Client: The target is a multi-sensor hybrid histidine kinase from Cyclobacteriaceae, possibly just one domain: MDQGQKKLYNLVNLEEISGGSQEFINEMIKLFISQAEITIDGFNQAINKKDFATIRDLAHQIKPSIDNIKITTLMPIIREVERLAETEGTSENLALNIDTVNSELEIVIQQLQMELN

The starting design is a 93-residue minibinder: GRRREEIIREAFREIERIREKIQRAIDGEDGYDPDVGEEVAREIQEIARAVARFMDDDDEDKQELIDQLFDLVSLLLALRRLIRRLRERRRRR

Backbone model:
Amino acid sequence: MDQGQKKLYNLVNLEEISGGSQEFINEMIKLFISQAEITIDGFNQAINKKDFATIRDLAHQIKPSIDNIKITTLMPIIREVERLAETEGTSENLALNIDTVNSELEIVIQQLQMELN
Amino acid sequence: GRRREEIIREAFREIERIREKIQRAIDGEDGYDPDVGEEVAREIQEIARAVARFMDDDDEDKQELIDQLFDLVSLLLALRRLIRRLRERRRRR
């Protein structure tokens, strides 16, 4: 399907191990979308509560999937969220970086949902 | 429910068994076996399908299983790339 918008991810790693199974790729995509939606909601709730430990844990937990599907623009930002939450949680930069992560994840979710349709 | 908890426990046990299988292959204990990679990919798919079908999105166990499934994918990729390098090394001598 021809897409008019640049993809923020690359599925080559999943394709490499799928053995040609589109069902495998689709299931992993669905799991990533679930994880991304939970992460967005979790960041929003945790920043409001100033629960910096939860922010750090959420940022840490999503890195394997971000790396696997090569959302390369997001990786440095998620690492900065993790760092700020650990050492400088009250910094205005933490909230700004969370906003950026959430915006990028929302775009990726939309793009991945189109892959499933 | 009680059935859901048993599915979750089975998924974690299977992930750990698969992780150990891949790690032994990477460490060179079992040597090269091309069938292991295909078998592991199928096993990962079965776990992913079960997690997607039977677990609510807001379940903390689901998020941990997703994290571990992507870790398994990365580990399997590492094994496949190691096998490729070993084949190239033998051809170059």
């Amino acid at each position: 399907m021809d897409q008019g918008q640049k993809k923020l991810y690359n599925l080559v790693n999943l394709e490499e191990i799928s053995g040609g199974s589109q069902e495998f790729i689709n299931e992993m995509i669905k799991l990533f979308i679930s994880q991304a939606e939970i992460t967005i909601d979790g960041f929003n709730q945790a920043i409001n509560k100033k629960d910096f430990a939860t922010i750090r844990d959420l940022a840490h937990q999503i890195k394997p999937s971000i790396d696997n599907i090569k959302i390369t623009t997001l990786m440095p930002i998620i690492r900065e969220v993790e760092r700020l939450a650990e050492t400088e949680g009250t910094s205005e930069n933490l909230a700004l970086n969370i906003d950026t992560v959430n915006s990028e994840l929302e775009i990726v979710i939309q793009q991945l949902q189109m892959e499933l349709n | 429910g009680r059935r859901r908890e048993e599915i979750i426990r089975e998924a974690f046990r299977e992930i750990e068994r698969i992780r150990e299988k891949i790690q032994r292959a990477i460490d060179g204990e079992d040597g090269y076996d091309p069938d292991v990679g295909e078998e592991v990919a199928r096993e990962i798919q079965e776990i992913a399908r079960a997690v997607a079908r039977f677990m609510d999105d807001d379940d903390e166990d689901k998020q941990e299983l997703i994290d571990q499934l992507f870790d398994l994918v990365s580990l399997l990729l590492a094994l496949r790339r190691l096998i490729r390098r070993l084949r190239e090394r033998r051809r170059r001598r």

Where do they meet?

Consultant: The binder's second and third helices cover a mostly helical site, where the target's nonpolar I17, F24, M28, L31, F32 and P64 lie among polar and acidic residues. All structures and binding outcomes here come from prediction, not measurement. Each trial swaps binder residues in the current lead, initially the starting design.

Client: R49, on helix 2, salt-bridges the target's E23 and rests against E27. Real talk, is R49→D bad news for binding?

Consultant: Yes, predicted binding suffers badly. D49 holds no lasting contact, and the binder's D57 loses its hydrogen bond to the target's S34. A short acid may fit poorly beside these glutamates.

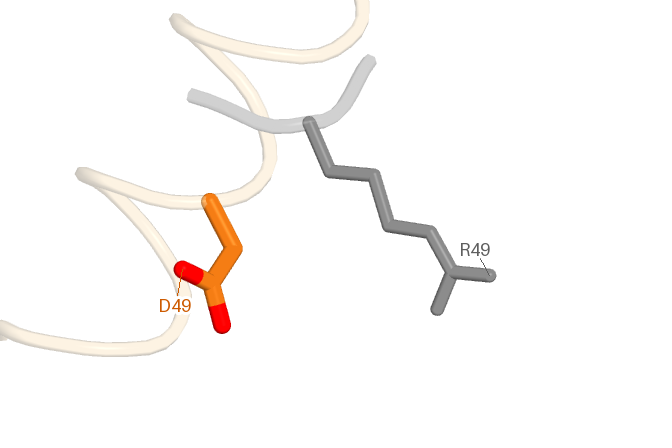
R49→D, with the old binder overlaid on the new pose and no target residue near enough to draw; close-ups show old side chains gray, new ones orange and target residues blue. The close-ups each come from a single predicted structure, whose polar contacts are dashed; the text counts only contacts that most of the models share.

Client: A48, on helix 2, grazes the target's E27, M28 and L31. F70, on helix 3, nestles among its M28, F32, P64, S65 and N68. Does A48→F + F70→Q improve binding, or is it a liability?

Consultant: It's a large predicted liability, leaving no reliable pose. Crowding at 48 or losing the ring at 70 could be responsible.

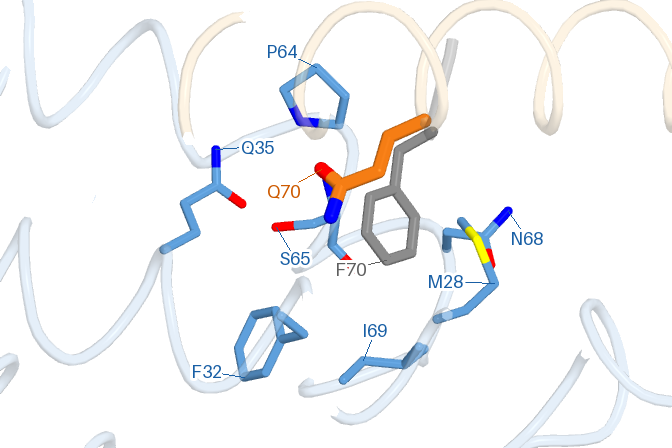
F70→Q overlaid on the earlier pose, with target residues including M28, F32 and P64.

Client: The binder's loop residue D58 brushes the target's I38. Does A48→E + D58→Q disrupt association?

Consultant: Yes, modelled association is severely disrupted. Neither new residue keeps a contact, and hydrogen bonds to the target's S21 and S34 disappear. Glutamate may be unwelcome near its E27 and L31, though the swaps aren't separated.

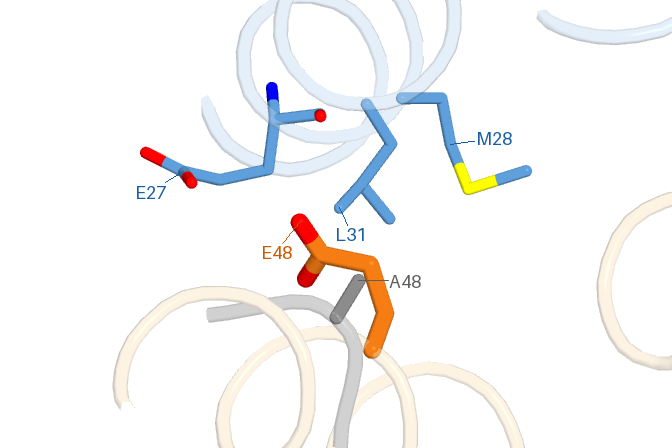
A48→E beside the target's E27, M28 and L31.

Client: Back to R49 and its bridge to the target's E23. Is R49→E bad news?

Consultant: No, the prediction is neutral. E49 still lies against the target's E27 despite the like charges. Charge alone therefore can't explain the aspartate result; glutamate's extra length may preserve packing.

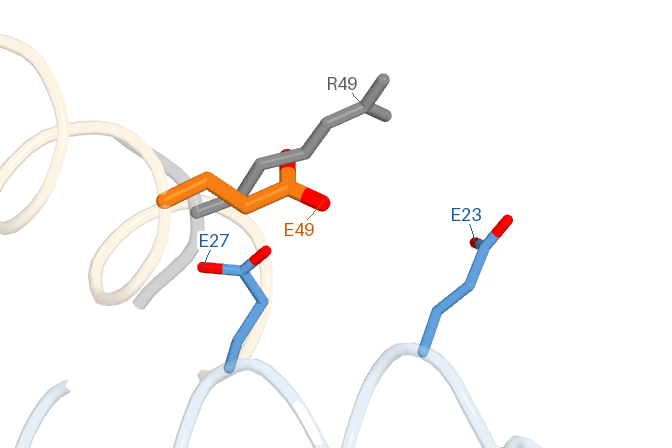
R49→E with the target's E23 and E27.

Client: R80, on helix 3, salt-bridges the target's E16. Is R80→Y an improvement or a liability?

Consultant: Neither; predicted binding holds level. Tyrosine leans on the target's I17, perhaps compensating for the lost bridge.

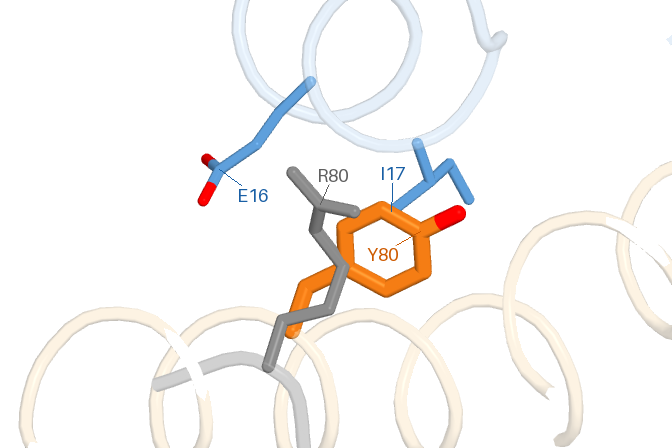
R80→Y with the target's E16 and I17.

Client: A41, on helix 2, skims the target's I17 and F24, and E64, on helix 3, its Q61. Does A41→E + E64→I disrupt association?

Consultant: Yes, computed association weakens. E41 meets the target's S18, while I64 finds no steady partner. Charge near a nonpolar patch might be costly, but the contacts don't settle it.

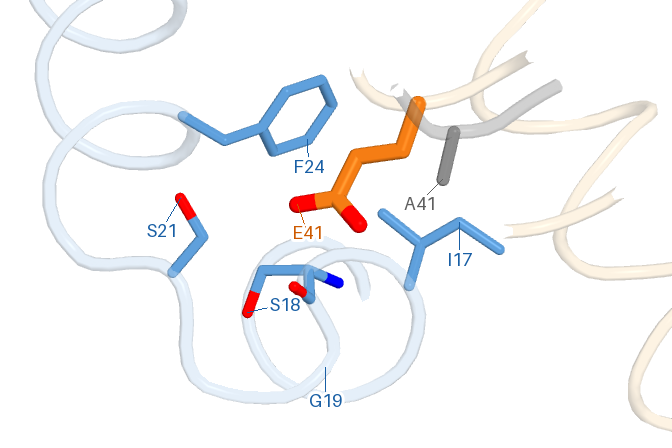
A41→E with target residues including I17, S18 and F24.

Client: Q63, on helix 3, touches the target's Q35 and I38. Is Q63→H bad news?

Consultant: No, it's neutral news in the prediction. Histidine hydrogen-bonds to the target's Q35 and T39 and adds packing against Q61 and I62. Why that brings no gain is unclear.

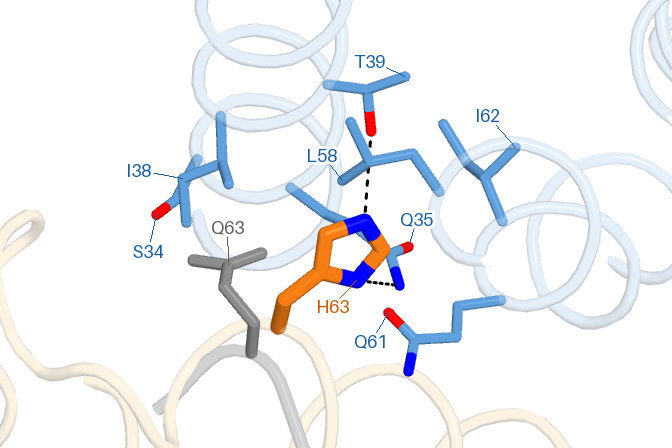
Q63→H with target residues including Q35, I38 and T39.

Client: F70 sits by the target's M28 and F32, while R81, further along helix 3, bonds to its N13 and E16. Does F70→D + R81→E help or hurt?

Consultant: It hurts predicted binding. D70 hydrogen-bonds to the target's S65 and N68 but gives up M28, F32 and P64, and E81 loses its partners. Polar bonds probably replace nonpolar packing poorly, though either swap could contribute.

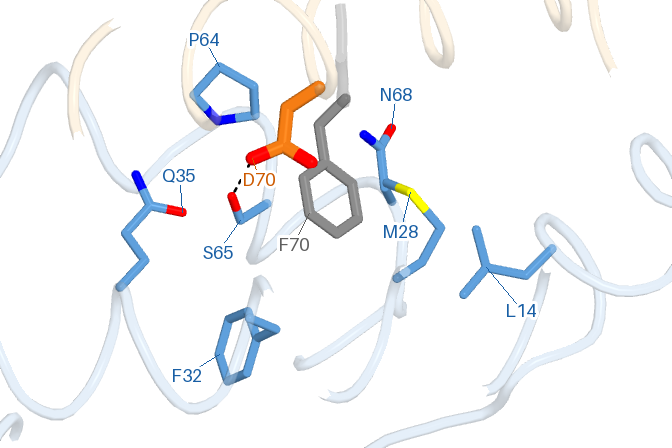
F70→D with target residues including M28, F32, S65 and N68.

Client: The binder's D67, on helix 3, rests on the target's Q61. Does D67→Q disrupt association?

Consultant: No, predicted association is promoted, and this becomes the current lead. Q67 reaches the target's P64 as well as Q61, and the binder's R49 gains a bridge to E27. A longer, uncharged side chain probably lies more comfortably against proline's ring.

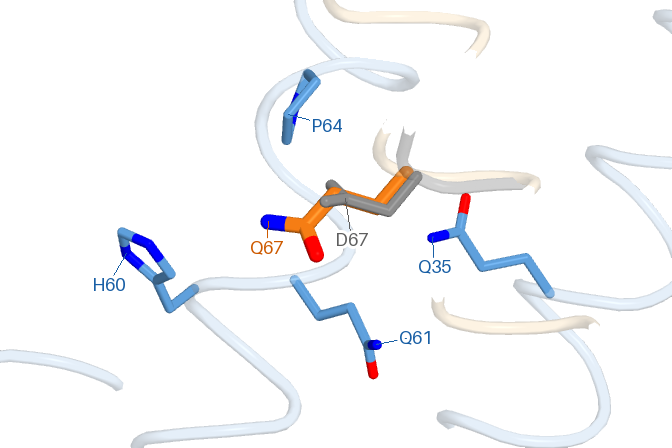
D67→Q with the target's Q35, H60, Q61 and P64.

Client: L69, on helix 3, only grazes the target's M28 and L31. Is L69→V bad news?

Consultant: No, expected binding is about the same. Valine contacts the target's M28, while the binder's I44 slips off F24. Either nonpolar side chain seems adequate at 69.

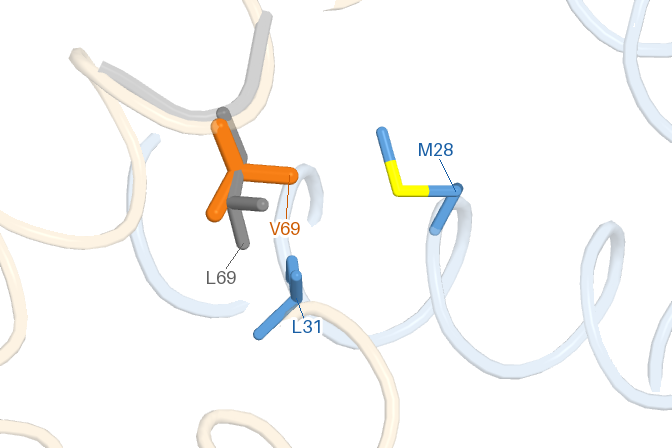
L69→V with the target's M28 and L31.

Client: R80 and its helix neighbour R84 both salt-bridge the target's E16. Does R80→M + R84→Q improve binding, or is it a liability?

Consultant: Neither, by prediction. M80 still touches E16 and Q84 makes no lasting contact. These bridges appear dispensable, perhaps because water competes for exposed charges.

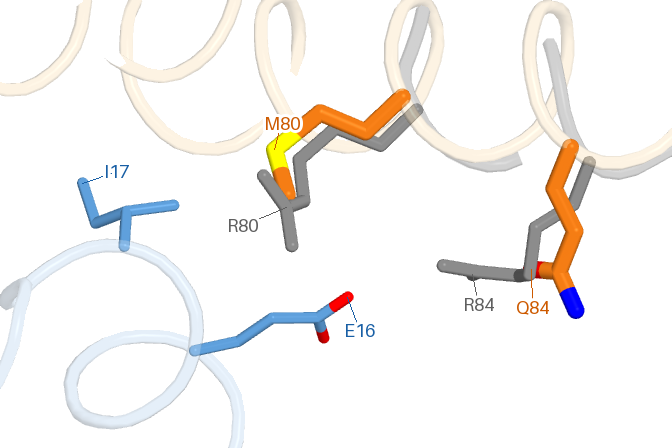
R80→M + R84→Q with the target's E16 and I17.

Client: A52, on helix 2, contacts the target's E27 and L31, and K62, on helix 3, brushes its L31 and S34. Does A52→L + K62→R disrupt association?

Consultant: No, modelled association is essentially unaffected, so neither swap is kept. L52 extends to the target's K30 and R62 hydrogen-bonds to S34. There seems to be room for both, without net benefit.

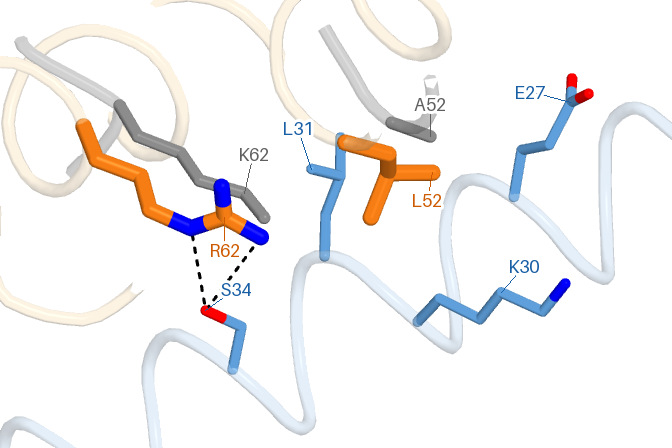
A52→L + K62→R with the target's E27, K30, L31 and S34.

Client: I66, on helix 3, sits against the target's L31 and Q35, and R80 against its E16. Real talk, is I66→M + R80→W bad news?

Consultant: Yes, predicted binding falls sharply. M66 keeps the same partners, W80 shifts to the target's I17, and the binder's R49 loses its E27 bridge. Since 80 tolerates tyrosine and methionine, I suspect the loss of isoleucine's branched shape.

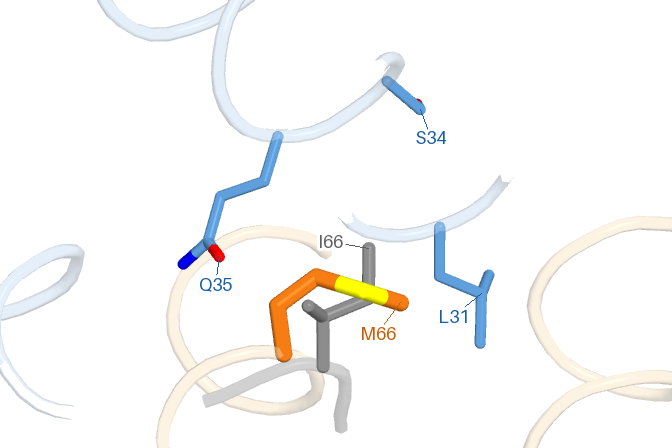
I66→M with the target's L31, S34 and Q35.

Client: With those same starting contacts, is I66→W + R80→L an improvement or a liability?

Consultant: A major predicted liability. W66 spreads onto the target's S34 and L80 meets I17, while the binder's R49 leaves E27 and A52 leaves L31. The bulky ring may push helix 2 away, though position 66 never changes alone.

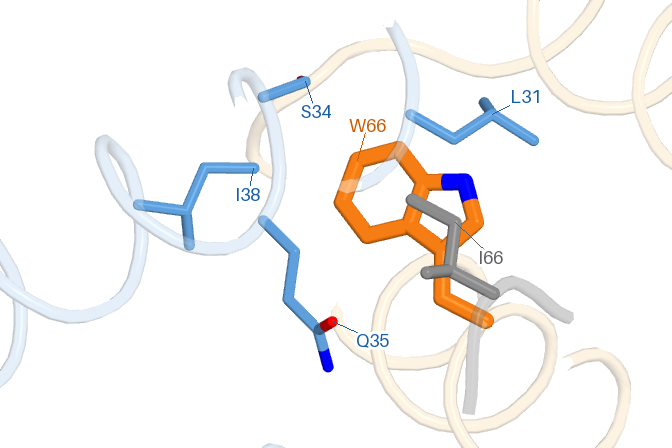
I66→W with the target's L31, S34, Q35 and I38.

Client: R84 bridges to the target's E16. Does R84→F disrupt association?

Consultant: No, computed association barely changes. Phenylalanine finds no steady partner, suggesting that this position is peripheral.

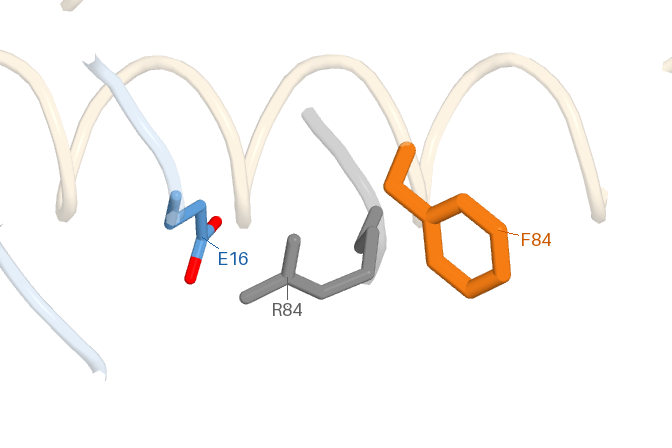
R84→F with the target's E16.

Client: F70 contacts the target's M28, F32 and P64, and the adjacent D71 also touches P64. Is F70→K + D71→E bad news?

Consultant: Yes, predicted binding suffers greatly, and no dependable pose emerges. Lysine probably suits that largely nonpolar hollow poorly, although the swap at 71 may share the blame.

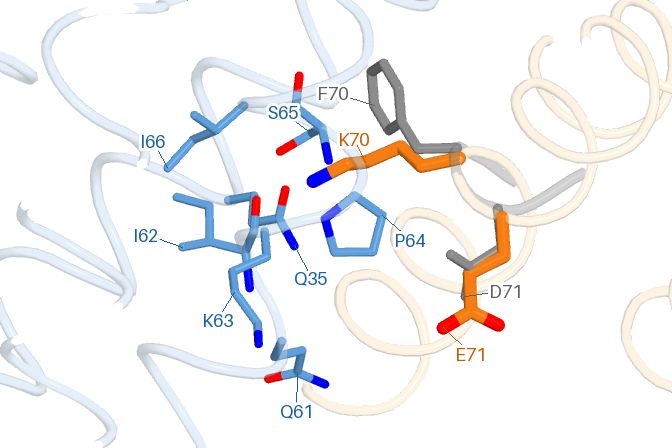
F70→K + D71→E overlaid on the earlier pose, with target residues including Q61, P64 and S65.

Client: I44, on helix 2, rests on the target's F24, and V73, on helix 3, on its I17. Does I44→K + V73→W help or hurt?

Consultant: It hurts badly in the prediction, which gives no trustworthy pose. Charge against the target's F24, excess bulk near I17, or both could explain it.

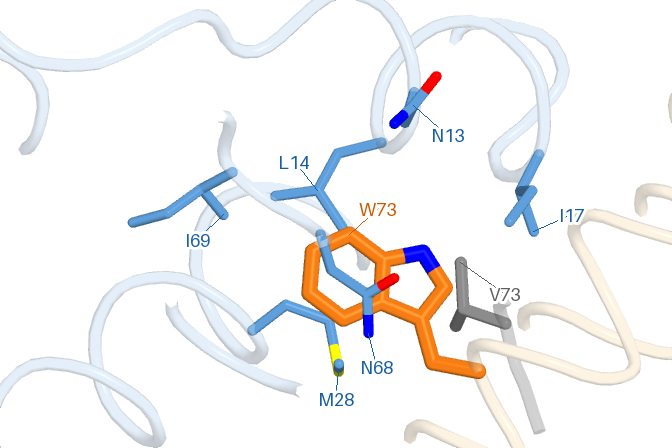
V73→W with target residues including I17, M28 and N68.

Client: A52 contacts the target's E27 and L31, while S74, on helix 3, just brushes its N68. Does A52→L + S74→N disrupt association?

Consultant: No, predicted association improves, making this the current lead. L52 again reaches the target's K30, and N74 hydrogen-bonds to N68 and the backbone of P64. An amide can both donate and accept, which may suit this spot. Leucine's earlier neutral pairing points toward N74, but neither swap is tested alone.

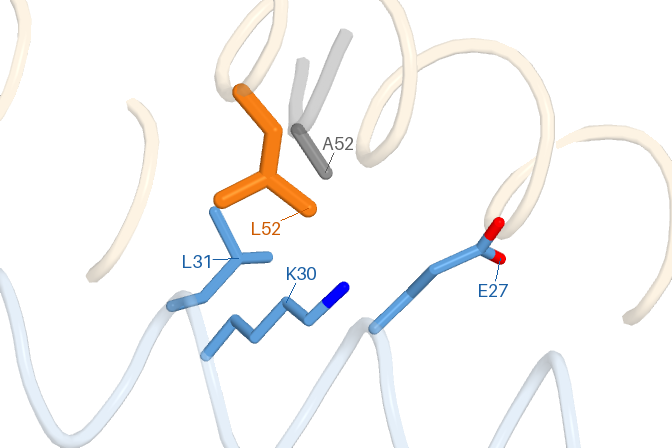
A52→L with the target's E27, K30 and L31.

Client: Which design is best overall?

Consultant: That one, carrying A52→L + D67→Q + S74→N. Its interface is confidently modelled, and predicted binding is far better than at the start: GRRREEIIREAFREIERIREKIQRAIDGEDGYDPDVGEEVAREIQEIARAVLRFMDDDDEDKQELIQQLFDLVNLLLALRRLIRRLRERRRRR

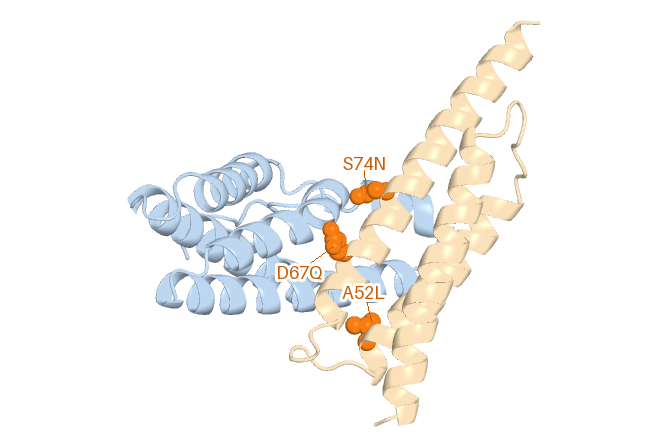
The final complex, target pale blue and binder pale orange, with side chains that differ from the start as orange spheres.

Client: So what does this target want from a binder?

Consultant: The predictions favor a nonpolar centre: F70 against the target's M28, F32 and P64; I66, V51, L52 and a small A48 around its L31; I44 on its F24; and L76 and L77 on its I17. Much of that rests on paired swaps or contacts alone.

Beside that centre, they favor uncharged amides at binder positions 67 and 74, near the target's Q61, P64 and N68. Position 49 accepts the longer arginine or glutamate, while 63, 69, 80 and 84 show some latitude.

They argue against aspartate at 49 and, less certainly, against polar or charged replacements at 70, replacing I66, charge at 41, 44 or 48, and large rings at 48 or 73.